The starting design was an antibody Fv set against a largely helical face of the ribonuclease P protein component from Pseudomonadota. All structures and effects on binding were computed estimates, not measurements.

Target: MKMNSPGDFTRVFRQGKRTGGGGLTILSVENSVGHPRLGLAIAKKHLKLASQRNRVKRIIRESFRQHQSALSNIDIVVLSRPDISQRDSSQLWAALERHWLTVVAQWQTS

Starting design: VH: EVKLQQSGAELVKPGASVKLSCTASGFSISEFIMHWVKQRPGQGLEWIGRIFPDDLETKYDPKFQGKATITVDMYSNIAYLRLTSLTSEDTAVYYCGRIRISGSGTLWGAGTTVTVSS VL: DIELTQSPSSVPVTLGESVSISCRSSTSLSLSNGSSLLYWFLQRPGQSPQLLIYYASKLASGVSDRFSGSGSGTDFTLRISRVEAGDFGVYYCLQYGLNSTTFGSGTKLEIK

Backbone model:
């Protein structure tokens, strides 16, 4: 499920918990809509070719789809980091798996 | 065809070290978190540890700190488990595996038997 | 730090009967939405483990719907309806997390 509102992005940027590495930064915050939502900010300054940005976005969206059940009630924004140009598809998949573990740990109740 | 092929049985002396291998076919280990598991004869499964492929950081169950070392060779597509200072307590079957949060693609090798005999 | 205690340690079952296996965690495994990274595996004699249930209640691909998982927080249950010969072996719960991964103590399902 997709974030479409500028206000939703602003809330995540202001209040989100952060995890970084593997060419990506993930911000996350609880939501009240009952399902996970994903926003992407893959910067042209980090990946000059549109095809490169689309490949990265496709990997992120597919990884998010596979993990939606674990990410319920969380708004997520995935940002590119400067070193993303040095990462191949396998490295991005691995980084995302680790990031999802981190996000669920950040929002685990006790 | 996606599989994990583990090295053959090992018979080793107390005090020695052994290095077990786990070769991935049909996928790249650089995409997955790799795990190792121990099972002594007649006993339950014990998680040893795992290696994160993005930065090669490892995590171990406290019982295996100092006993086990997990590494990978991304070029050869092999995960390794090194066990040191072997005792009879290390006699076990050792499994490598990949486990994903979503459950899909969970995969185990057939195991490697290590026997430590005096 | 997380310990998973299963009960019973073994249970004799007649073919066609239903059975429940318990897994109790020393700390809550709940995520913000109430789901948990709690998994169930079956290990048949001489075999590697086979995944049955993930997210505490989701059935793994290719696994019979005679298996079901339930529970949240610290208490989880695996149910097996109409036990068949292929169901005998040892059942393990597993918690999967960033800081630790832990197998439960195991429950042996054996023919009565």
């Amino acid at each position: 499920m997709k974030m479409n509102s500028p206000g939703d992005f602003t809330r995540v940027f202001r209040q989100g918990k952060r995890t970084g590495g593997g060419g990506l930064t993930i911000l996350s915050v609880e939501n009240s809509v009952g399902h996970p939502r994903l926003g992407l900010a893959i910067a042209k300054k980090h990946l000059k070719l549109a095809s490169q940005r689309n490949r990265v976005k496709r990997i992120i969206r597919e990884s998010f789809r596979q993990h939606q059940s674990a990410l319920s009630n969380i708004d997520i924004v995935v940002l590119s980091r400067p070193d993303i140009s040095q990462r191949d598809s396998s490295q991005l998949w691995a980084a995302l798996e680790r990031h999802w573990l981190t996000v669920v740990a950040q929002w685990q109740t006790s | 065809e996606v599989k994990l092929q583990q090295s053959g049985a090992e018979l080793v002396k107390p005090g020695a070290s052994v290095k077990l291998s786990c070769t991935a076919s049909g996928f790249s280990i650089s995409e997955f978190i790799m795990h190792w598991v121990k099972q002594r004869p007649g006993q339950g499964l014990e998680w040893i540890g795992r290696i994160f492929p993005d930065d090669l950081e490892t995590k171990y169950d406290p019982k295996f700190q100092g006993k086990a070392t997990i590494t990978v060779d991304m070029y050869s597509n092999i995960a390794y488990l090194r066990l040191t200072s072997l005792t009879s307590e290390d006699t076990a079957v050792y499994y490598c595996g990949r486990i994903r949060i979503s459950g899909s693609g969970t995969l185990w090798g057939a195991g490697t038997t290590v026997t430590v005999s005096s | 730090d997380i310990e998973l205690t299963q009960s019973p340690s073994s249970v004799p079952v007649t073919l066609g009967e239903s059975v429940s296996i318990s897994c109790r965690s020393s700390t809550s495994l709940s995520l913000s939405n109430g789901s948990s990274l709690l998994y169930w595996f079956l290990q048949r004699p001489g075999q590697s483990p086979q995944l049955l249930i993930y997210y505490a209640s989701k059935l793994a691909s290719g696994v019979s719907d005679r298996f079901s998982g339930s529970g949240s927080g610290t208490d989880f249950t695996l149910r097996i309806s109409r036990v068949e010969a292929g169901d005998f072996g040892v059942y393990y719960c597993l918690q999967y997390g960033l800081n630790s991964t832990t197998f439960g103590s195991g429950t042996k399902l054996e023919i009565k």

Numbering runs sequentially along each chain. Binder residues are marked HC (heavy chain) or LC (light chain), and unmarked residues belong to the target.

HC Asp54, HC Asp55 and HC Glu57 formed salt bridges with target Arg98, while HC Ile101 lay against His67, Glu97, Trp100 and Leu101. LC Tyr96 and LC Leu98 also met Leu101, and the binder's CDR-L1 loop reached from Ala70 and Asn73 to the target's C-terminal tail.

## Step 1: LC Ser30

LC p.Ser30Asn left predicted affinity about the same. The main-chain hydrogen bond pairing this position with Thr109 survived, although a further bond to that residue disappeared. A contact made through the backbone probably depended little on the side chain. The starting design remained the working design.

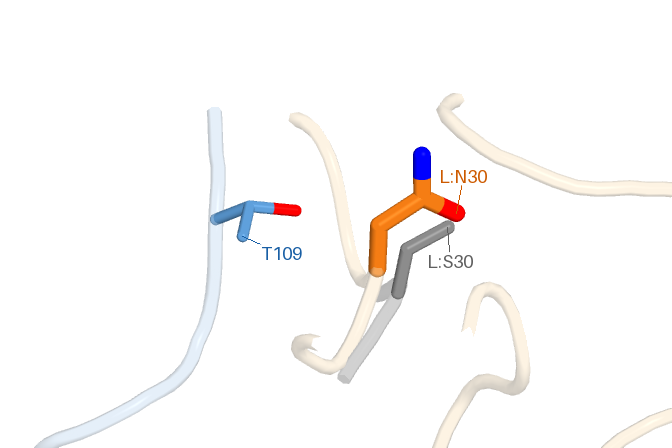
LC p.Ser30Asn beside target Thr109, with the old side chain gray, the new one orange and the target blue. Here and below, any dashes link polar atoms that lie close in one sampled model; the discussion ignores those that don't recur across predictions.

## Step 2: HC Asp54 and LC Ser30

The HC p.Asp54Asn/LC p.Ser30Val variant was judged equivalent to the working design in modelled binding and was not kept. Neutral HC Asn54 gave up the Arg98 salt bridge and rested on Ala95, while LC Val30 retained a backbone bond to Thr109. Elsewhere, HC Phe52 gained Leu101 and HC Arg100 released Gln66. The neighbouring acidic side chains may have been enough to satisfy Arg98.

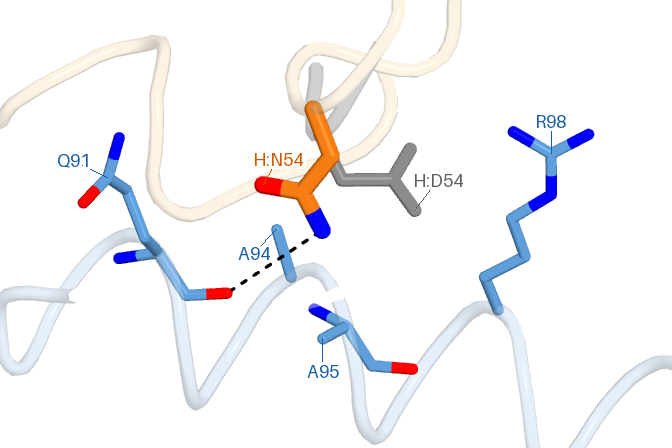
HC p.Asp54Asn with target Gln91, Ala94, Ala95 and Arg98.

## Step 3: LC Leu31

According to the prediction, LC p.Leu31Met bound much like the working design, which stayed unchanged. Leucine had touched Ala70 and Val104, whereas methionine kept only Val104. A flexible hydrophobic side chain apparently served as well as a branched one.

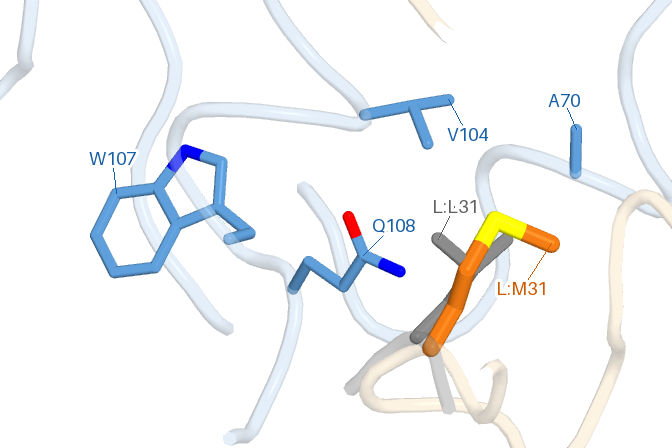
LC p.Leu31Met with target Ala70, Val104, Trp107 and Gln108.

## Step 4: HC Ser30

With HC p.Ser30Ala introduced, predicted affinity rose, and the substitution was carried forward. With or without its hydroxyl, this CDR-H1 residue only grazed Ser90 and Ala94, so its own contacts did not explain the gain. Farther away, HC Phe52 reached Leu101 and HC Glu57 lost its salt bridge to Arg98.

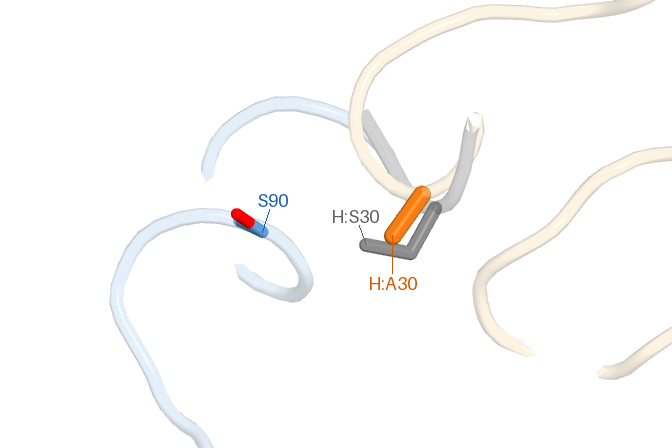
HC p.Ser30Ala beside target Ser90.

## Step 5: HC Pro53 and LC Leu29

For HC p.Pro53Tyr/LC p.Leu29Glu, the predicted outcome was a loss of affinity, and the pair was dropped. The CDR-H2 proline had sat against Ala94, but tyrosine merely brushed Gln91. LC position 29 stayed at the fringe near Gln108, and HC Glu57 regained Arg98. Losing a compact, loop-constraining ring may have mattered, although the new charge could also have contributed.

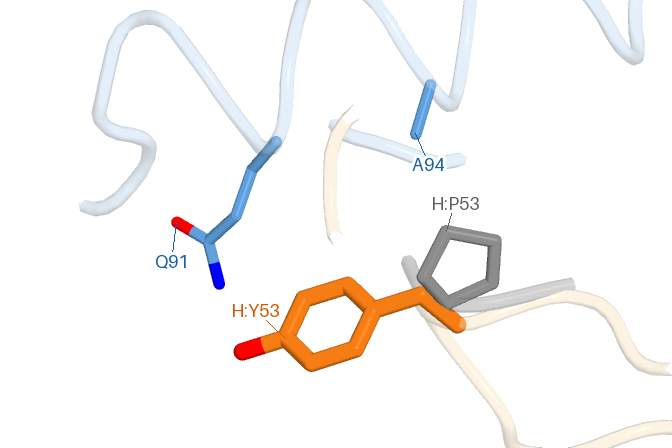
HC p.Pro53Tyr with target Gln91 and Ala94.

## Step 6: LC Leu98

LC p.Leu98Asn was expected to make a far looser binder and was discarded. This CDR-L3 leucine had covered Leu101, Thr102 and Ala105, which asparagine scarcely reached. HC Ile101 also lost its packing and backbone bond with Glu97. Because leucine and asparagine are fairly similar in size, the result suggested that this helical patch needed a nonpolar partner.

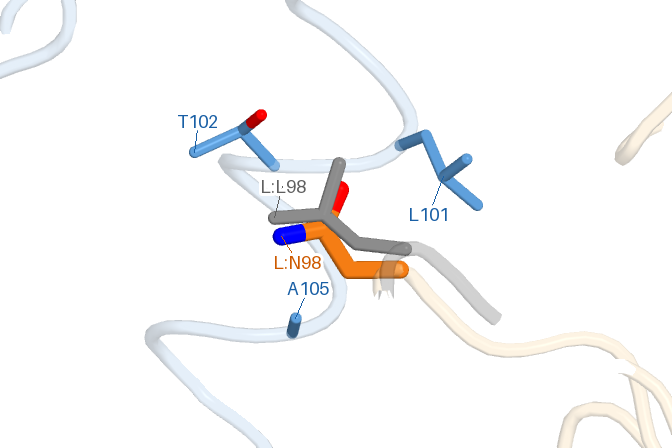
LC p.Leu98Asn with target Leu101, Thr102 and Ala105.

## Step 7: HC Asp55 and HC Ile101

HC p.Asp55Asn/p.Ile101Leu improved predicted affinity, and both substitutions entered the working design. HC Asp55 had by then little contact with Arg98, whereas asparagine settled against it. In CDR-H3, leucine kept His67, Trp100 and the backbone bond to Glu97, but traded packing against Glu97 and Leu101 for Ala70. HC Ser102 gained His67, and LC Ser30 lost its main-chain pairing with Thr109. Better shape matching was a plausible cause, though neither substitution was tested alone.

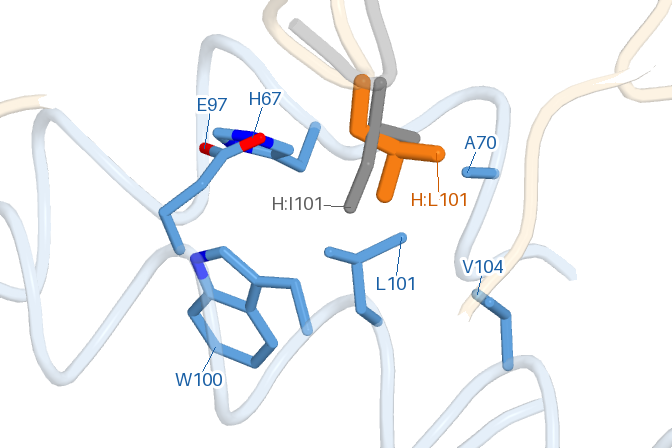
HC p.Ile101Leu with target His67, Ala70, Glu97, Trp100, Leu101 and Val104.

## Step 8: LC Lys58

Against the working design, the computed binding of LC p.Lys58Val was judged equivalent, and lysine stayed. It had only skimmed Ser69 from CDR-L2, and valine made no lasting contact, so the charge at this edge seemed to matter little.

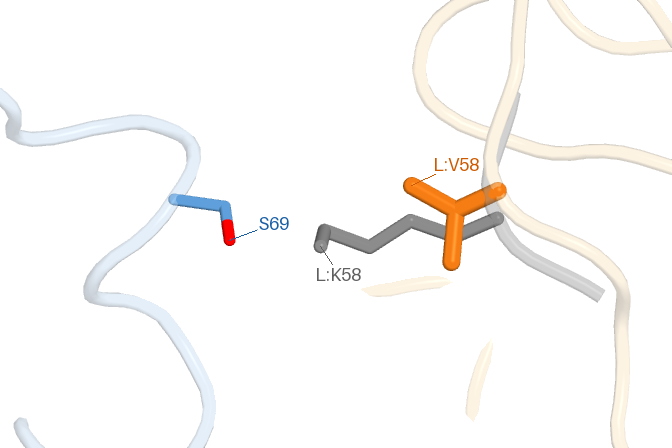
LC p.Lys58Val beside target Ser69.

## Step 9: HC Asp54 and LC Asn33

According to the prediction, HC p.Asp54Leu/LC p.Asn33Leu bound far worse, and it was rejected. HC Asp54 had lain along Ala94, Ala95 and Arg98, pairing with the arginine's charge. Leucine met only Gln91 and Ala95, and HC Asn55 also left Arg98, although HC Glu57 bridged to it again. LC Leu33 kept Ser72 and exchanged Asn73 for Ala70, Leu71 and Ile74. The added nonpolar contact apparently could not replace what the polar side chains had supplied.

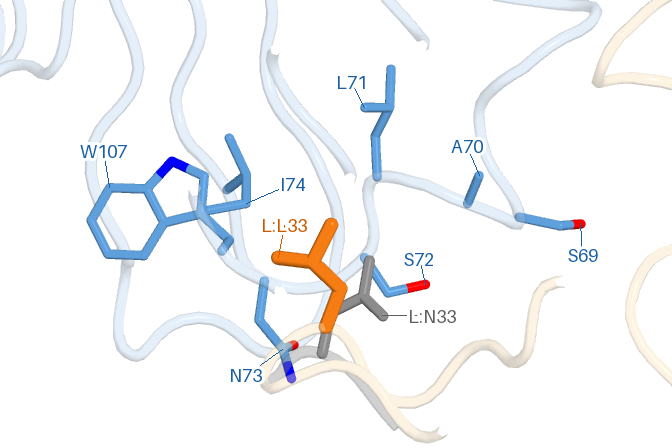
LC p.Asn33Leu with target Ser69 through Ile74 and Trp107.

## Step 10: HC Asp54 and LC Tyr55

With HC p.Asp54Tyr/LC p.Tyr55Ile introduced, modelled affinity fell sharply, and neither was kept. HC Tyr54 leaned on Gly22 and Ala94, abandoning Ala95 and Arg98. Again HC Asn55 lost the arginine as HC Glu57 regained it. LC Ile55 preserved the contacts with Ser69 and Ala70, making the bulky heavy-chain substitution the likelier, though unproven, cause.

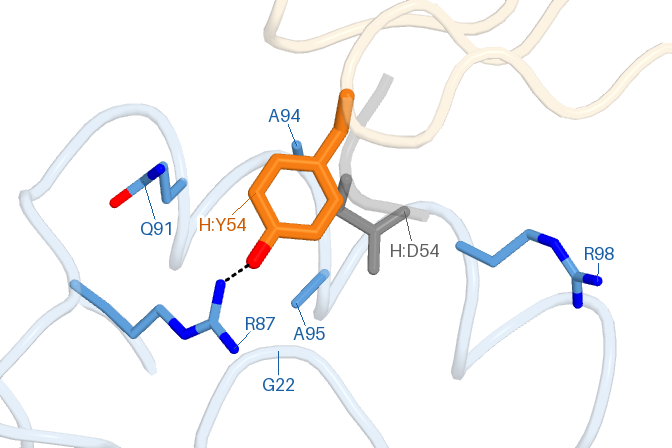
HC p.Asp54Tyr with target Gly22, Arg87, Gln91, Ala94, Ala95 and Arg98.

## Step 11: HC Ile33

For HC p.Ile33Phe, the predicted outcome was a large loss of affinity, so isoleucine stayed. It had rested on Glu97, and the larger ring extended to Arg98 and Leu101 as well. However, HC Phe52 lost Leu101, HC Asn55 lost Arg98, and HC Leu101 shifted from Ala70 to target Leu101. The ring seemed to win its contacts by crowding its neighbours.

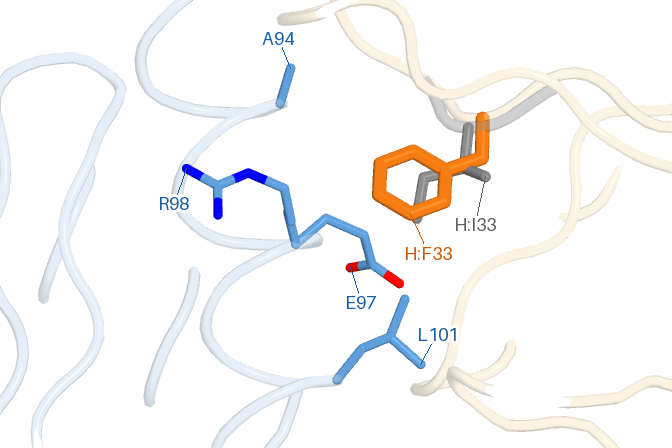
HC p.Ile33Phe with target Ala94, Glu97, Arg98 and Leu101.

## Step 12: HC Leu101 and LC Ser32

HC p.Leu101Thr/LC p.Ser32Thr was expected to give a much looser binder and was set aside. HC Thr101 held His67 and added a hydrogen bond to Glu97, but no longer reached Ala70 or Trp100. LC Thr32 pressed against Trp107, which serine had only grazed. The loss probably reflected reduced hydrophobic filling by CDR-H3, although the pair did not isolate it.

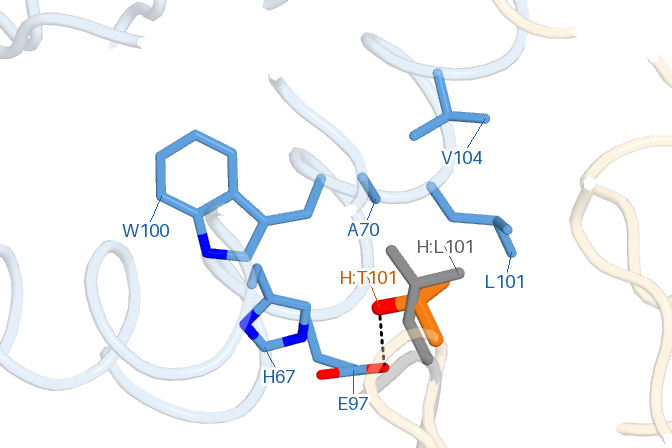
HC p.Leu101Thr with target His67, Ala70, Glu97, Trp100, Leu101 and Val104.

## Step 13: LC Ser32 and LC Asn33

LC p.Ser32Thr/p.Asn33Asp worsened predicted affinity and was not adopted. Threonine formed hydrogen bonds to Ser72, Asn73 and Gln108, while aspartate held Ser72 but lost Asn73. Elsewhere, LC Leu98 left target Leu101 as HC Leu101 moved onto it from Ala70, and HC Ser102 left His67. New hydrogen bonds must repay the cost of displacing water, and these may have been too weak to offset the disturbed packing.

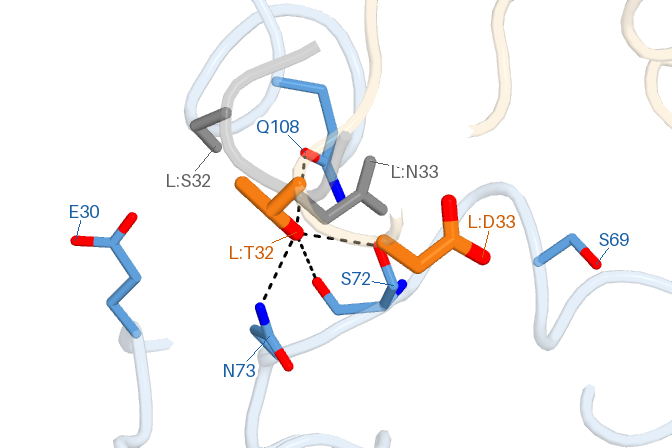
LC p.Ser32Thr/p.Asn33Asp near target Glu30, Ser69, Ser72, Asn73 and Gln108, with the old binder overlaid on the new pose.

## Step 14: LC Ser32 and LC Tyr55

The LC p.Ser32Pro/p.Tyr55Leu variant was judged better in modelled binding and became the working design. Where serine had made only glancing contact, proline nestled against Glu30, Ile74 and Trp107, with a backbone bond to Asn73. LC Leu55 retained Ser69 and Ala70. HC Leu101 gained Val104 but lost its bond to Glu97, while HC Glu31 bonded to Ser90 and HC Ser102 to the Gln66 backbone. Proline may have filled a niche and stiffened the loop, but the gain belonged to the pair.

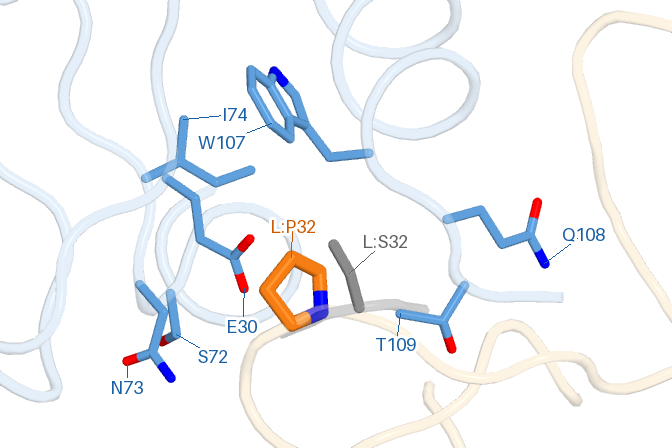
LC p.Ser32Pro with nearby target residues, including Glu30, Asn73, Ile74 and Trp107.

## Step 15: HC Asp54 and HC Arg100

According to the prediction, HC p.Asp54Asn/p.Arg100Met bound far worse, and it was discarded. HC Asn54 turned from Arg98 toward Gln91, with HC Glu57 taking up the salt bridge. Methionine lost both the hydrogen bond to Gln66 and the salt bridge to Glu97. Since the same asparagine had been tolerated in step 2, losing HC Arg100 was the likelier cause, although the background had changed and now lacked the charge of HC Asp55.

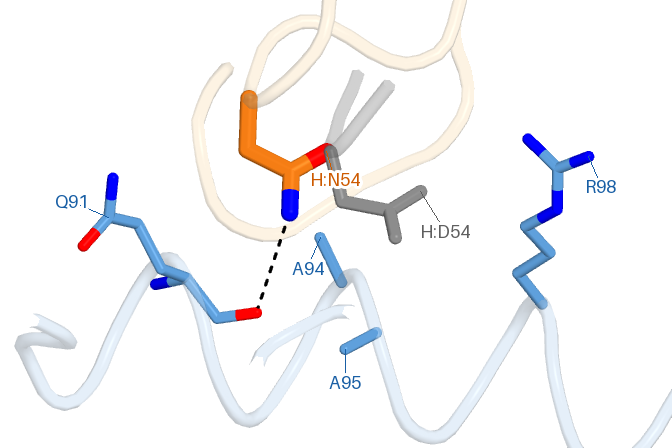
HC p.Asp54Asn with target Gln91, Ala94, Ala95 and Arg98.

## Step 16: HC Ile33 and HC Phe52

With HC p.Ile33Leu/p.Phe52Glu introduced, computed affinity fell steeply, and the working design stood. HC Leu33 still met Glu97. HC Glu52 formed a salt bridge with Arg98 but lacked the ring's contact with Leu101, and HC Asp54 lost its packing along Ala94, Ala95 and Arg98. Extra charge appeared to be a poor replacement for aromatic surface, though the leucine may have shared in the loss.

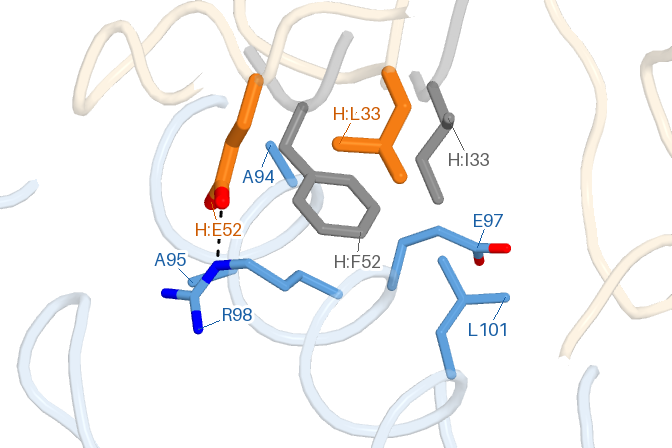
HC p.Ile33Leu/p.Phe52Glu with target Ala94, Ala95, Glu97, Arg98 and Leu101.

## What the predictions favored

The best design emerged from step 14 and was predicted to bind far better than the start, with a confidently modelled interface. It carried HC p.Ser30Ala/p.Asp55Asn/p.Ile101Leu and LC p.Ser32Pro/p.Tyr55Leu.

Final design: VH: EVKLQQSGAELVKPGASVKLSCTASGFSIAEFIMHWVKQRPGQGLEWIGRIFPDNLETKYDPKFQGKATITVDMYSNIAYLRLTSLTSEDTAVYYCGRIRLSGSGTLWGAGTTVTVSS VL: DIELTQSPSSVPVTLGESVSISCRSSTSLSLPNGSSLLYWFLQRPGQSPQLLIYLASKLASGVSDRFSGSGSGTDFTLRISRVEAGDFGVYYCLQYGLNSTTFGSGTKLEIK

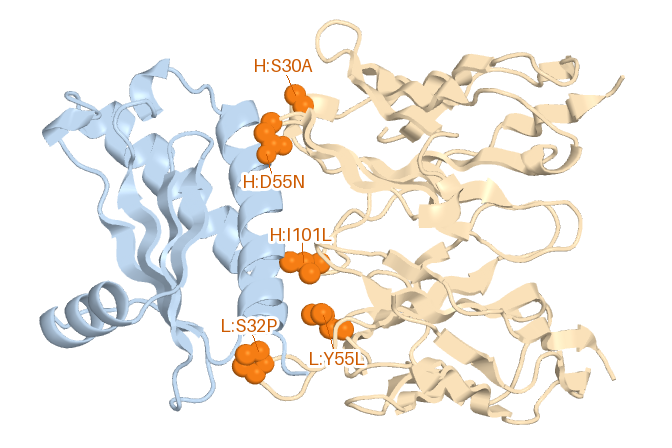
The final complex, with the target pale blue, the binder pale orange and side chains that differ from the start as orange spheres.

The predictions favored a closely fitted nonpolar centre around target Trp100, Leu101, Val104 and Ala105, supplied by leucines at HC 101 and LC 98 and aromatic rings at HC 52 and LC 96. Beside it, they favored complementary charges, with HC Asp54 facing Arg98 and HC Arg100 facing Glu97, while neutral asparagine sufficed at HC 55. Toward the edges, they preferred alanine at HC 30, and proline at LC 32 against Ile74 and Trp107 together with leucine at LC 55. LC positions 30, 31 and 58 tolerated the substitutions tried.

The clearest things to avoid were a polar side chain at LC 98 and aromatic bulk at HC 33. Paired substitutions also argued against polar replacements at HC 52 or HC 101, large hydrophobic residues at HC 54, and removal of HC Pro53, HC Arg100 or LC Asn33. Added hydrogen bonds or salt bridges did not rescue predicted affinity when the central packing was disrupted.